Client: The target is nucleoid-associated protein FC770_03655 from Nocardioides, and the binder is a 94-residue minibinder.

Target sequence: MNALLAQAQQLQSQMEEAQERLRAAQFTGESGGVKVHVSGAGELTAVDITPGTFDGSSVEDLEDLSDLLVAAYRDAKAKAEAEATAVMGPIAGGFPGLG

Starting binder, the first incumbent: SESDREENIRDLREALRIVERLMEEEEEEMRGVSEELAELRRRRHHHHHHEEEIRRLEELMRLHRREMNLFRQVRRELQEELEEIERREREERR

The structures discussed here are computed, and whether a swap helps, hurts or leaves binding alone is likewise a computational judgement, not a measurement.

Client: The first variant changes two positions in the binder's second helix, Leu63Thr and Glu67Ser. How does it fare against the starting design?

Consultant: The pair is predicted to be beneficial, so this variant becomes the incumbent. Leu63 lies against the target's Thr85 and Met88; Thr63 keeps only Met88. Glu67 sits among Met15, Met88 and Ala92, while Ser67 merely grazes the last two. Contact is lost at both positions, so the gain probably comes from elsewhere: a charged side chain no longer sits among nonpolar target residues. Binder Glu53 also picks up a salt bridge with Lys77, and binder Leu70 now reaches Leu11. The two swaps come together, so neither can claim the credit.

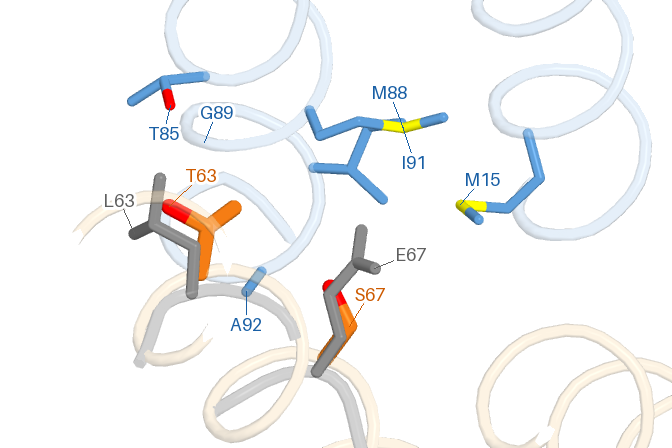
Close-up of Leu63Thr and Glu67Ser, with the old side chains in gray, the new ones in orange and target residues, including Met15, Thr85, Met88 and Ala92, in blue. The close-ups each come from a single predicted structure, whose polar contacts are dashed; the text follows the consensus of the predictions, so the two can differ.

Client: Further along the same helix, a variant makes the swaps Val74Ile and Leu78Phe. Both residues stay hydrophobic and get larger. What happens?

Consultant: Predicted binding is reduced, and the incumbent stays. Val74 rests on the target's Phe95, but Ile74 loses that and only brushes Gln7 and Leu11. Phe78 keeps Leu78's contact with Leu4 and adds Ala8. Across the interface, the first helix loses two hydrogen bonds to the target's Asn2, one from Asn8 and one from Asp11 to the backbone. The extra bulk may disturb this end of the interface, though the pair doesn't show which swap is responsible.

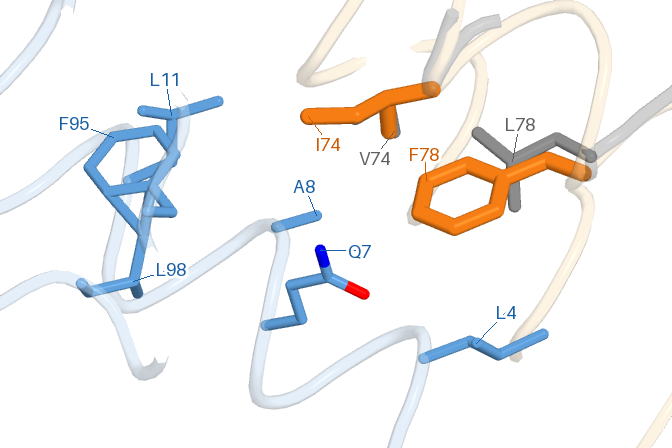
Close-up of Val74Ile and Leu78Phe, with target residues Leu4, Gln7, Ala8, Leu11, Phe95 and Leu98.

Client: Now Arg66Val with Leu70Met, again in the second helix. One swap removes a charge, and the other exchanges one hydrophobic side chain for another.

Consultant: This variant comes out behind in the prediction, so the incumbent is kept. Arg66 only skims the target's Ala92, whereas Val66 rests firmly on it. Leu70 touches Leu11, Phe95 and Leu98; Met70 holds on to Leu11 alone. The lost contacts at 70 offer a likely reason, but the Arg66 swap can't be cleared.

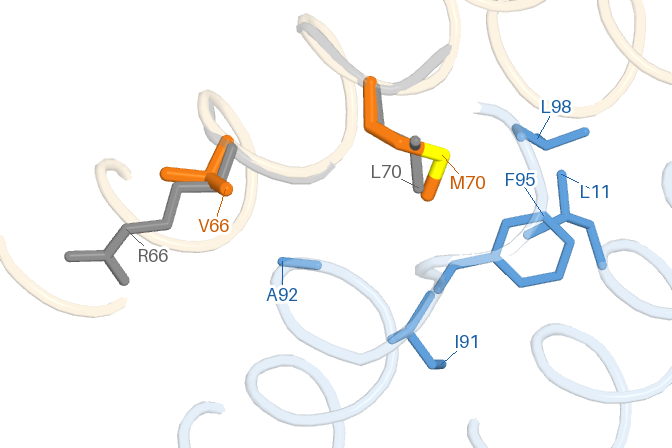
Close-up of Arg66Val and Leu70Met, with target residues Leu11, Ile91, Ala92, Phe95 and Leu98.

Client: Position 70 changes again, this time as Leu70Val, together with Ala15Arg in the first helix. Is a long, charged side chain acceptable at 15?

Consultant: The combination is predicted to be strongly deleterious, and the incumbent doesn't move. Ala15 sits against the target's Leu5, and Leu70 covers Leu11, Phe95 and Leu98. For the variant, the model finds no docked arrangement it can trust, so the new contacts can't be read. A large charged group in place of a small side chain beside a leucine is a plausible cause, but shortening Leu70 could contribute too.

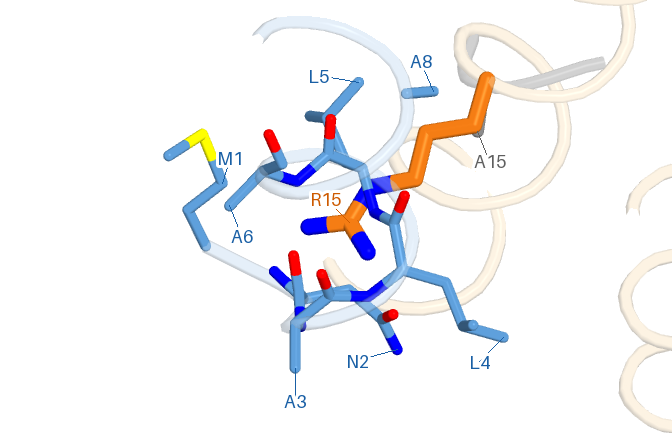
Close-up of Ala15Arg, with the variant laid onto the earlier design's pose and target residues including Asn2, Leu4, Leu5 and Ala8.

Client: What about Glu36Gln, late in the first helix, with Arg66Phe in the second? One gives up a negative charge, and the other trades a positive charge for an aromatic ring.

Consultant: Predicted binding is greatly reduced, and the incumbent stands. Glu36 forms a salt bridge with the target's Lys77 but also lies close to Glu81, which carries the same charge. Gln36 replaces the salt bridge with a hydrogen bond to Lys77. Phe66 gains a firm contact with Ala92, yet Leu70 loses its contact with Leu11. The contacts don't settle which swap does the harm.

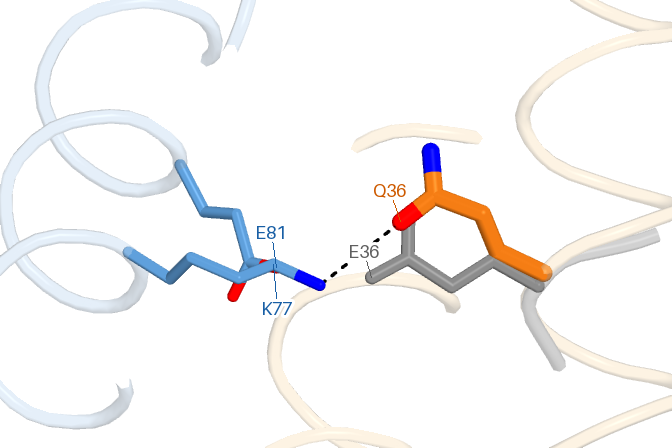
Close-up of Glu36Gln, with target residues Lys77 and Glu81.

Client: Next come two first-helix swaps, Asp11Leu and Glu14Phe. Both replace an acid with a hydrophobic side chain.

Consultant: Together they are predicted to be strongly deleterious, and the incumbent is unchanged. Asp11 makes a hydrogen bond to the backbone of the target's Asn2 and also touches Asn2 and Leu5; Glu14 rests on Leu5. The variant has no reliable modelled pose, so its own contacts are unknown. Leucine can't replace Asp11's side-chain hydrogen bond, which may explain part of the loss. How much Phe14 adds is unclear.

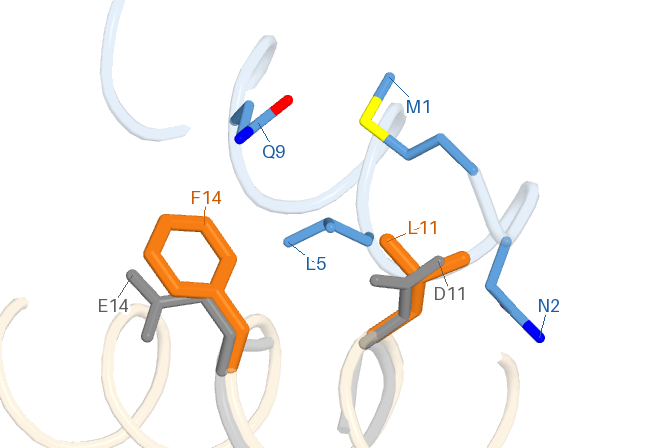
Close-up of Asp11Leu and Glu14Phe, with the variant laid onto the earlier design's pose and target residues Met1, Asn2, Leu5 and Gln9.

Client: Glu36Gln returns, now paired with Glu25Gln in the same helix. Does losing two negative charges matter?

Consultant: Predicted binding is essentially unchanged, so the incumbent carries on. Gln36 again exchanges the salt bridge with the target's Lys77 for a hydrogen bond. Glu25 only skims Gln19, and Gln25 does little more, reaching Met15 as well. Since glutamine at 36 is tolerated here, Arg66Phe becomes the likelier culprit in the earlier pairing, though that remains an inference.

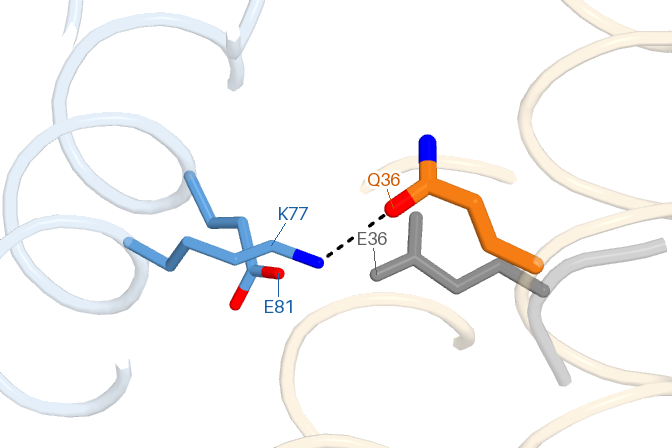
Close-up of Glu36Gln, here paired with Glu25Gln, with target residues Lys77 and Glu81.

Client: Position 15 gets a hydrophobic side chain in the next variant, Ala15Leu, along with Arg21Trp. Both are in the first helix.

Consultant: This variant falls far behind in the prediction, and the incumbent remains. Leu15 touches the target's Leu4 as well as Leu5, and Trp21 covers Gln12, Met15 and Glu16 where Arg21 only grazed Gln12. Yet the whole binder shifts, and the hydrogen bonds from Asn8 and Asp11 to Asn2 disappear. The added bulk probably forces that shift, but the pair doesn't reveal which residue drives it.

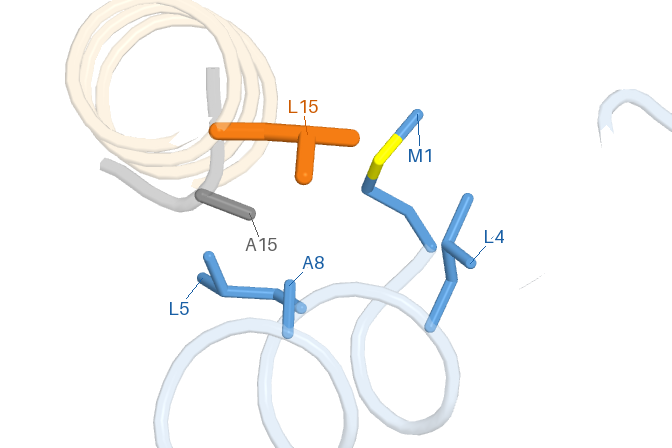
Close-up of Ala15Leu, with target residues Met1, Leu4, Leu5 and Ala8.

Client: What if charge is reversed in the second helix, with Glu53Lys and Glu77Arg?

Consultant: The double reversal is predicted to be deleterious, so the incumbent holds. Glu53 pairs with the target's Lys77 but sits near the like-charged Glu81. Lys53 switches partners and forms a salt bridge with Glu81. Arg77 rests on Leu4, where Glu77 has no steady contact. Meanwhile, Glu36 loses its salt bridge with Lys77, and Leu70 its contact with Leu11. Placing a positive charge near Lys77 may be part of the problem; the share due to Arg77 is unknown.

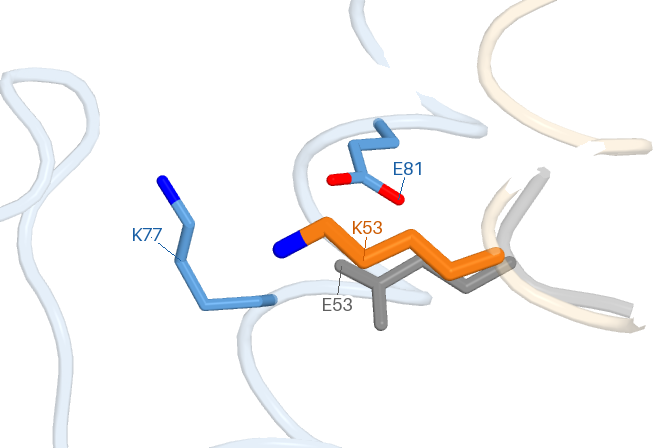
Close-up of Glu53Lys, with target residues Lys77 and Glu81.

Client: Glu14 changes again, more gently, as Glu14Gln. Its partner is Glu26Asn, also in the first helix.

Consultant: The pair is predicted to be neutral, and the incumbent stays in place. Gln14 keeps the contact with the target's Leu5. Glu26 brushes Met15, and Asn26 does much the same while also grazing Met88. The negative charge at 14 therefore seems dispensable, as glutamine preserves a similar size and the same neighbor.

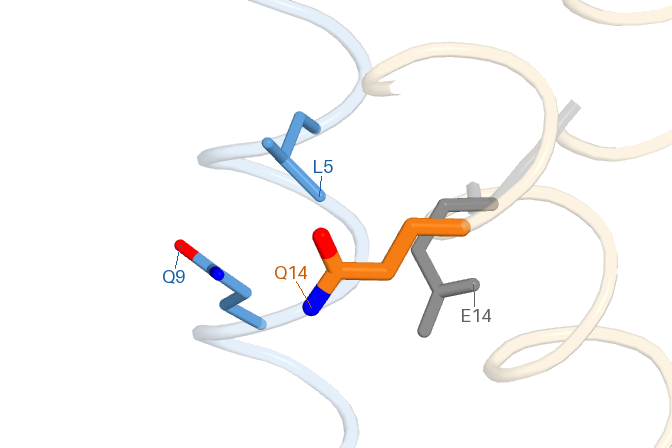
Close-up of Glu14Gln, with target residues Leu5 and Gln9.

Client: In the second helix, Glu59Tyr and Gln73Asn come together. Does an aromatic ring suit position 59?

Consultant: The variant comes out behind in the prediction, leaving the incumbent as it was. Tyr59 still rests on the target's Thr85, just as Glu59 does, so that contact doesn't explain the result. Gln73 touches Leu98, while the shorter Asn73 has no steady contact, and Leu70 lets go of Leu11. Those losses fit the outcome, but they don't separate the swaps.

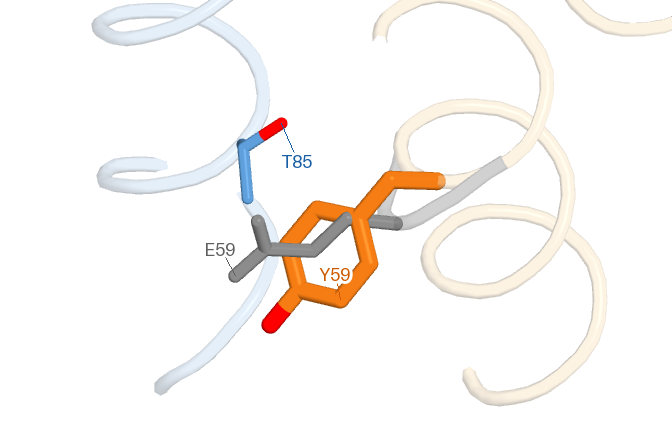
Close-up of Glu59Tyr, with target residue Thr85.

Client: Arg56Tyr is next, with Leu78Ser near the far end of the same helix. A charge goes at one position and a hydrophobic side chain at the other.

Consultant: Predicted binding is unchanged, and the incumbent is retained. Arg56 lies on the target's Ala78 and forms a salt bridge with Glu81. Tyr56 gives up that bridge but covers Ala78 and Ala82. Ser78 has only a faint touch on Leu4, where Leu78 has a firm one. Glu53 also gains a salt bridge with Arg74. Gains and losses may offset each other.

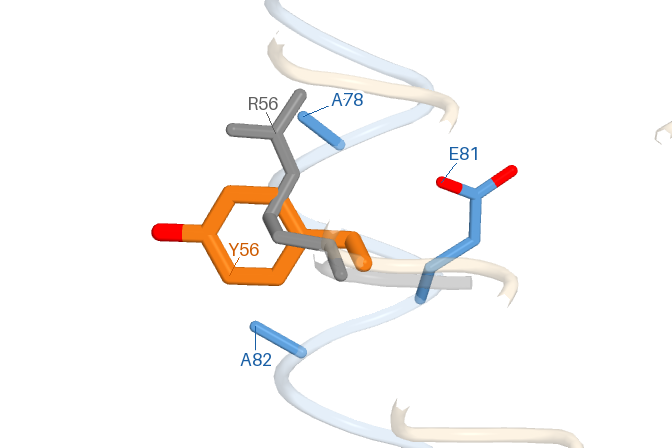
Close-up of Arg56Tyr, with target residues Ala78, Glu81 and Ala82.

Client: Position 63 now goes from threonine to valine, Thr63Val, alongside Phe71Met.

Consultant: The outcome is neutral in the prediction, so the incumbent stays. Val63 keeps Thr63's contact with the target's Met88. Met71 holds Met15 but drops Leu11, which Phe71 also covers. Leu70 loses Leu11 as well, while Ser67 settles more firmly on Ala92. Valine and threonine are close in size, which fits the small effect.

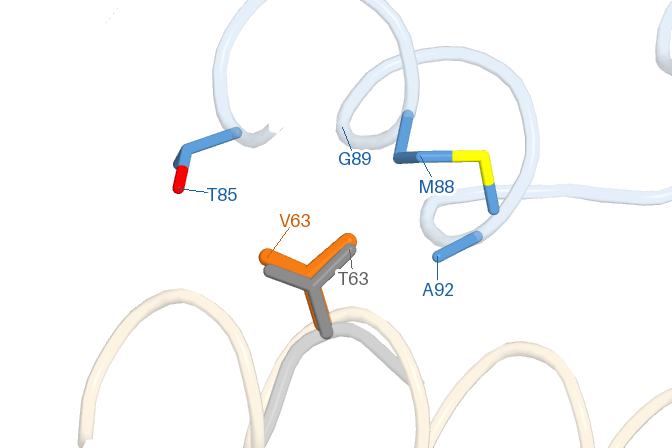
Close-up of Thr63Val, with target residues Thr85, Met88, Gly89 and Ala92.

Client: Back in the first helix, a variant combines Glu7Ile with Glu26Arg. Does reversing the charge at 26 change anything?

Consultant: It makes no real difference to predicted binding, and the incumbent continues. Position 7 has no steady target contact before or after the swap. Arg26 rests on the target's Met15 more firmly than Glu26 does. That extra contact brings no predicted advantage, perhaps because a charged group gains little beside a methionine.

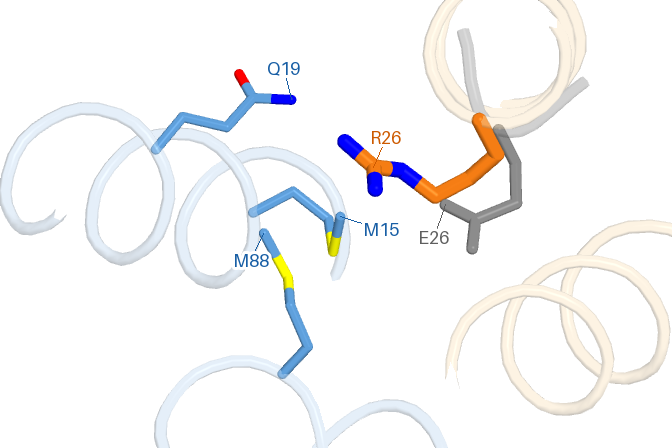
Close-up of Glu26Arg, with target residues Met15, Gln19 and Met88.

Client: Glu26Asp and Glu36Asp keep the negative charges but shorten both side chains. Is reach important?

Consultant: Apparently not much: the variant is level with the incumbent in the prediction, and the incumbent stays. Asp26 still only grazes the target's Met15, along with Met88. Asp36 loses the salt bridge with Lys77 and has no steady contact, probably because its side chain is shorter. That bridge seems to contribute little on its own.

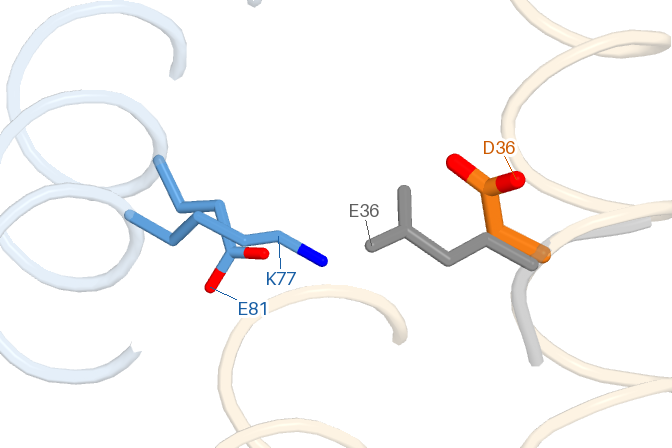
Close-up of Glu36Asp, with target residues Lys77 and Glu81.

Client: Two second-helix positions change again: Arg56His, and Ser67Leu at the site that began as glutamate.

Consultant: The pair is predicted to be beneficial, and this variant replaces the incumbent. Leu67 lies against the target's Met15, Met88, Ile91 and Ala92, where Ser67 only skims two of them. His56 keeps Ala78 but gives up the salt bridge with Glu81. Glu53 moves its salt bridge from Lys77 to Arg74. The broad hydrophobic contact at 67 is the likeliest source of the gain, though His56 isn't tested alone.

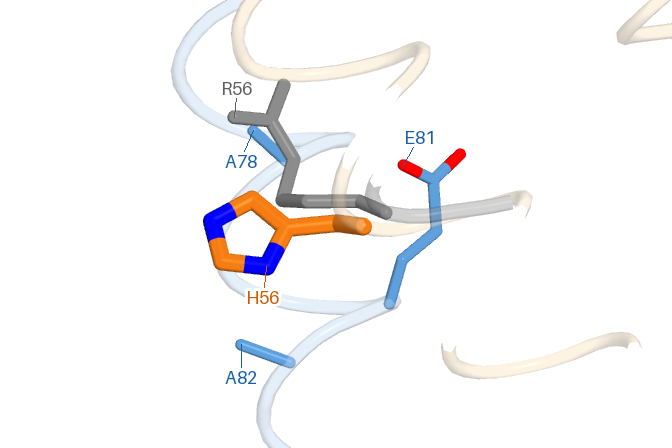
Close-up of Arg56His, with target residues Ala78, Glu81 and Ala82.

Client: Which design is best overall, and how does it differ from the start?

Consultant: The best is this latest incumbent, which carries Arg56His, Leu63Thr and Glu67Leu. Its predicted binding is much improved over the starting design.

Final binder: SESDREENIRDLREALRIVERLMEEEEEEMRGVSEELAELRRRRHHHHHHEEEIRHLEELMRTHRRLMNLFRQVRRELQEELEEIERREREERR

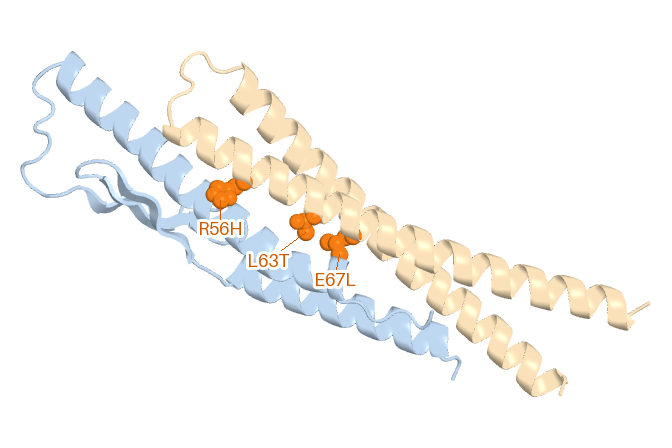
The whole final complex, with the target in pale blue, the binder in pale orange and the side chains that differ from the start as orange spheres.

Client: What, then, does this target want from a binder?

Consultant: The predictions favor a hydrophobic side chain at 67, facing Met15, Met88, Ile91 and Ala92; glutamate there looks like a poor match. Next to it, 63 can be threonine or valine against Met88. Leucine is the safest choice at 70, since both replacements come with losses, each alongside another swap. Phe71 bridges Leu11 and Met15, but methionine seems tolerable.

On the first helix, the predictions favor keeping Asp11 for its hydrogen bond to Asn2 and a small residue at 15 beside Leu5. Arginine and leucine at 15 both accompany large predicted losses, though never alone. Position 14 accepts glutamate or glutamine; phenylalanine is doubtful.

Around Arg74, Lys77 and Glu81, an acid at 53 is favored over lysine, with some doubt because Glu77Arg came along. Position 36 is forgiving, and 56 doesn't need its arginine. It also seems wise to avoid hydrophobic swaps at 66: valine and phenylalanine both gain contact with Ala92, yet both appear in variants with reduced predicted binding. More contact, in other words, isn't always better.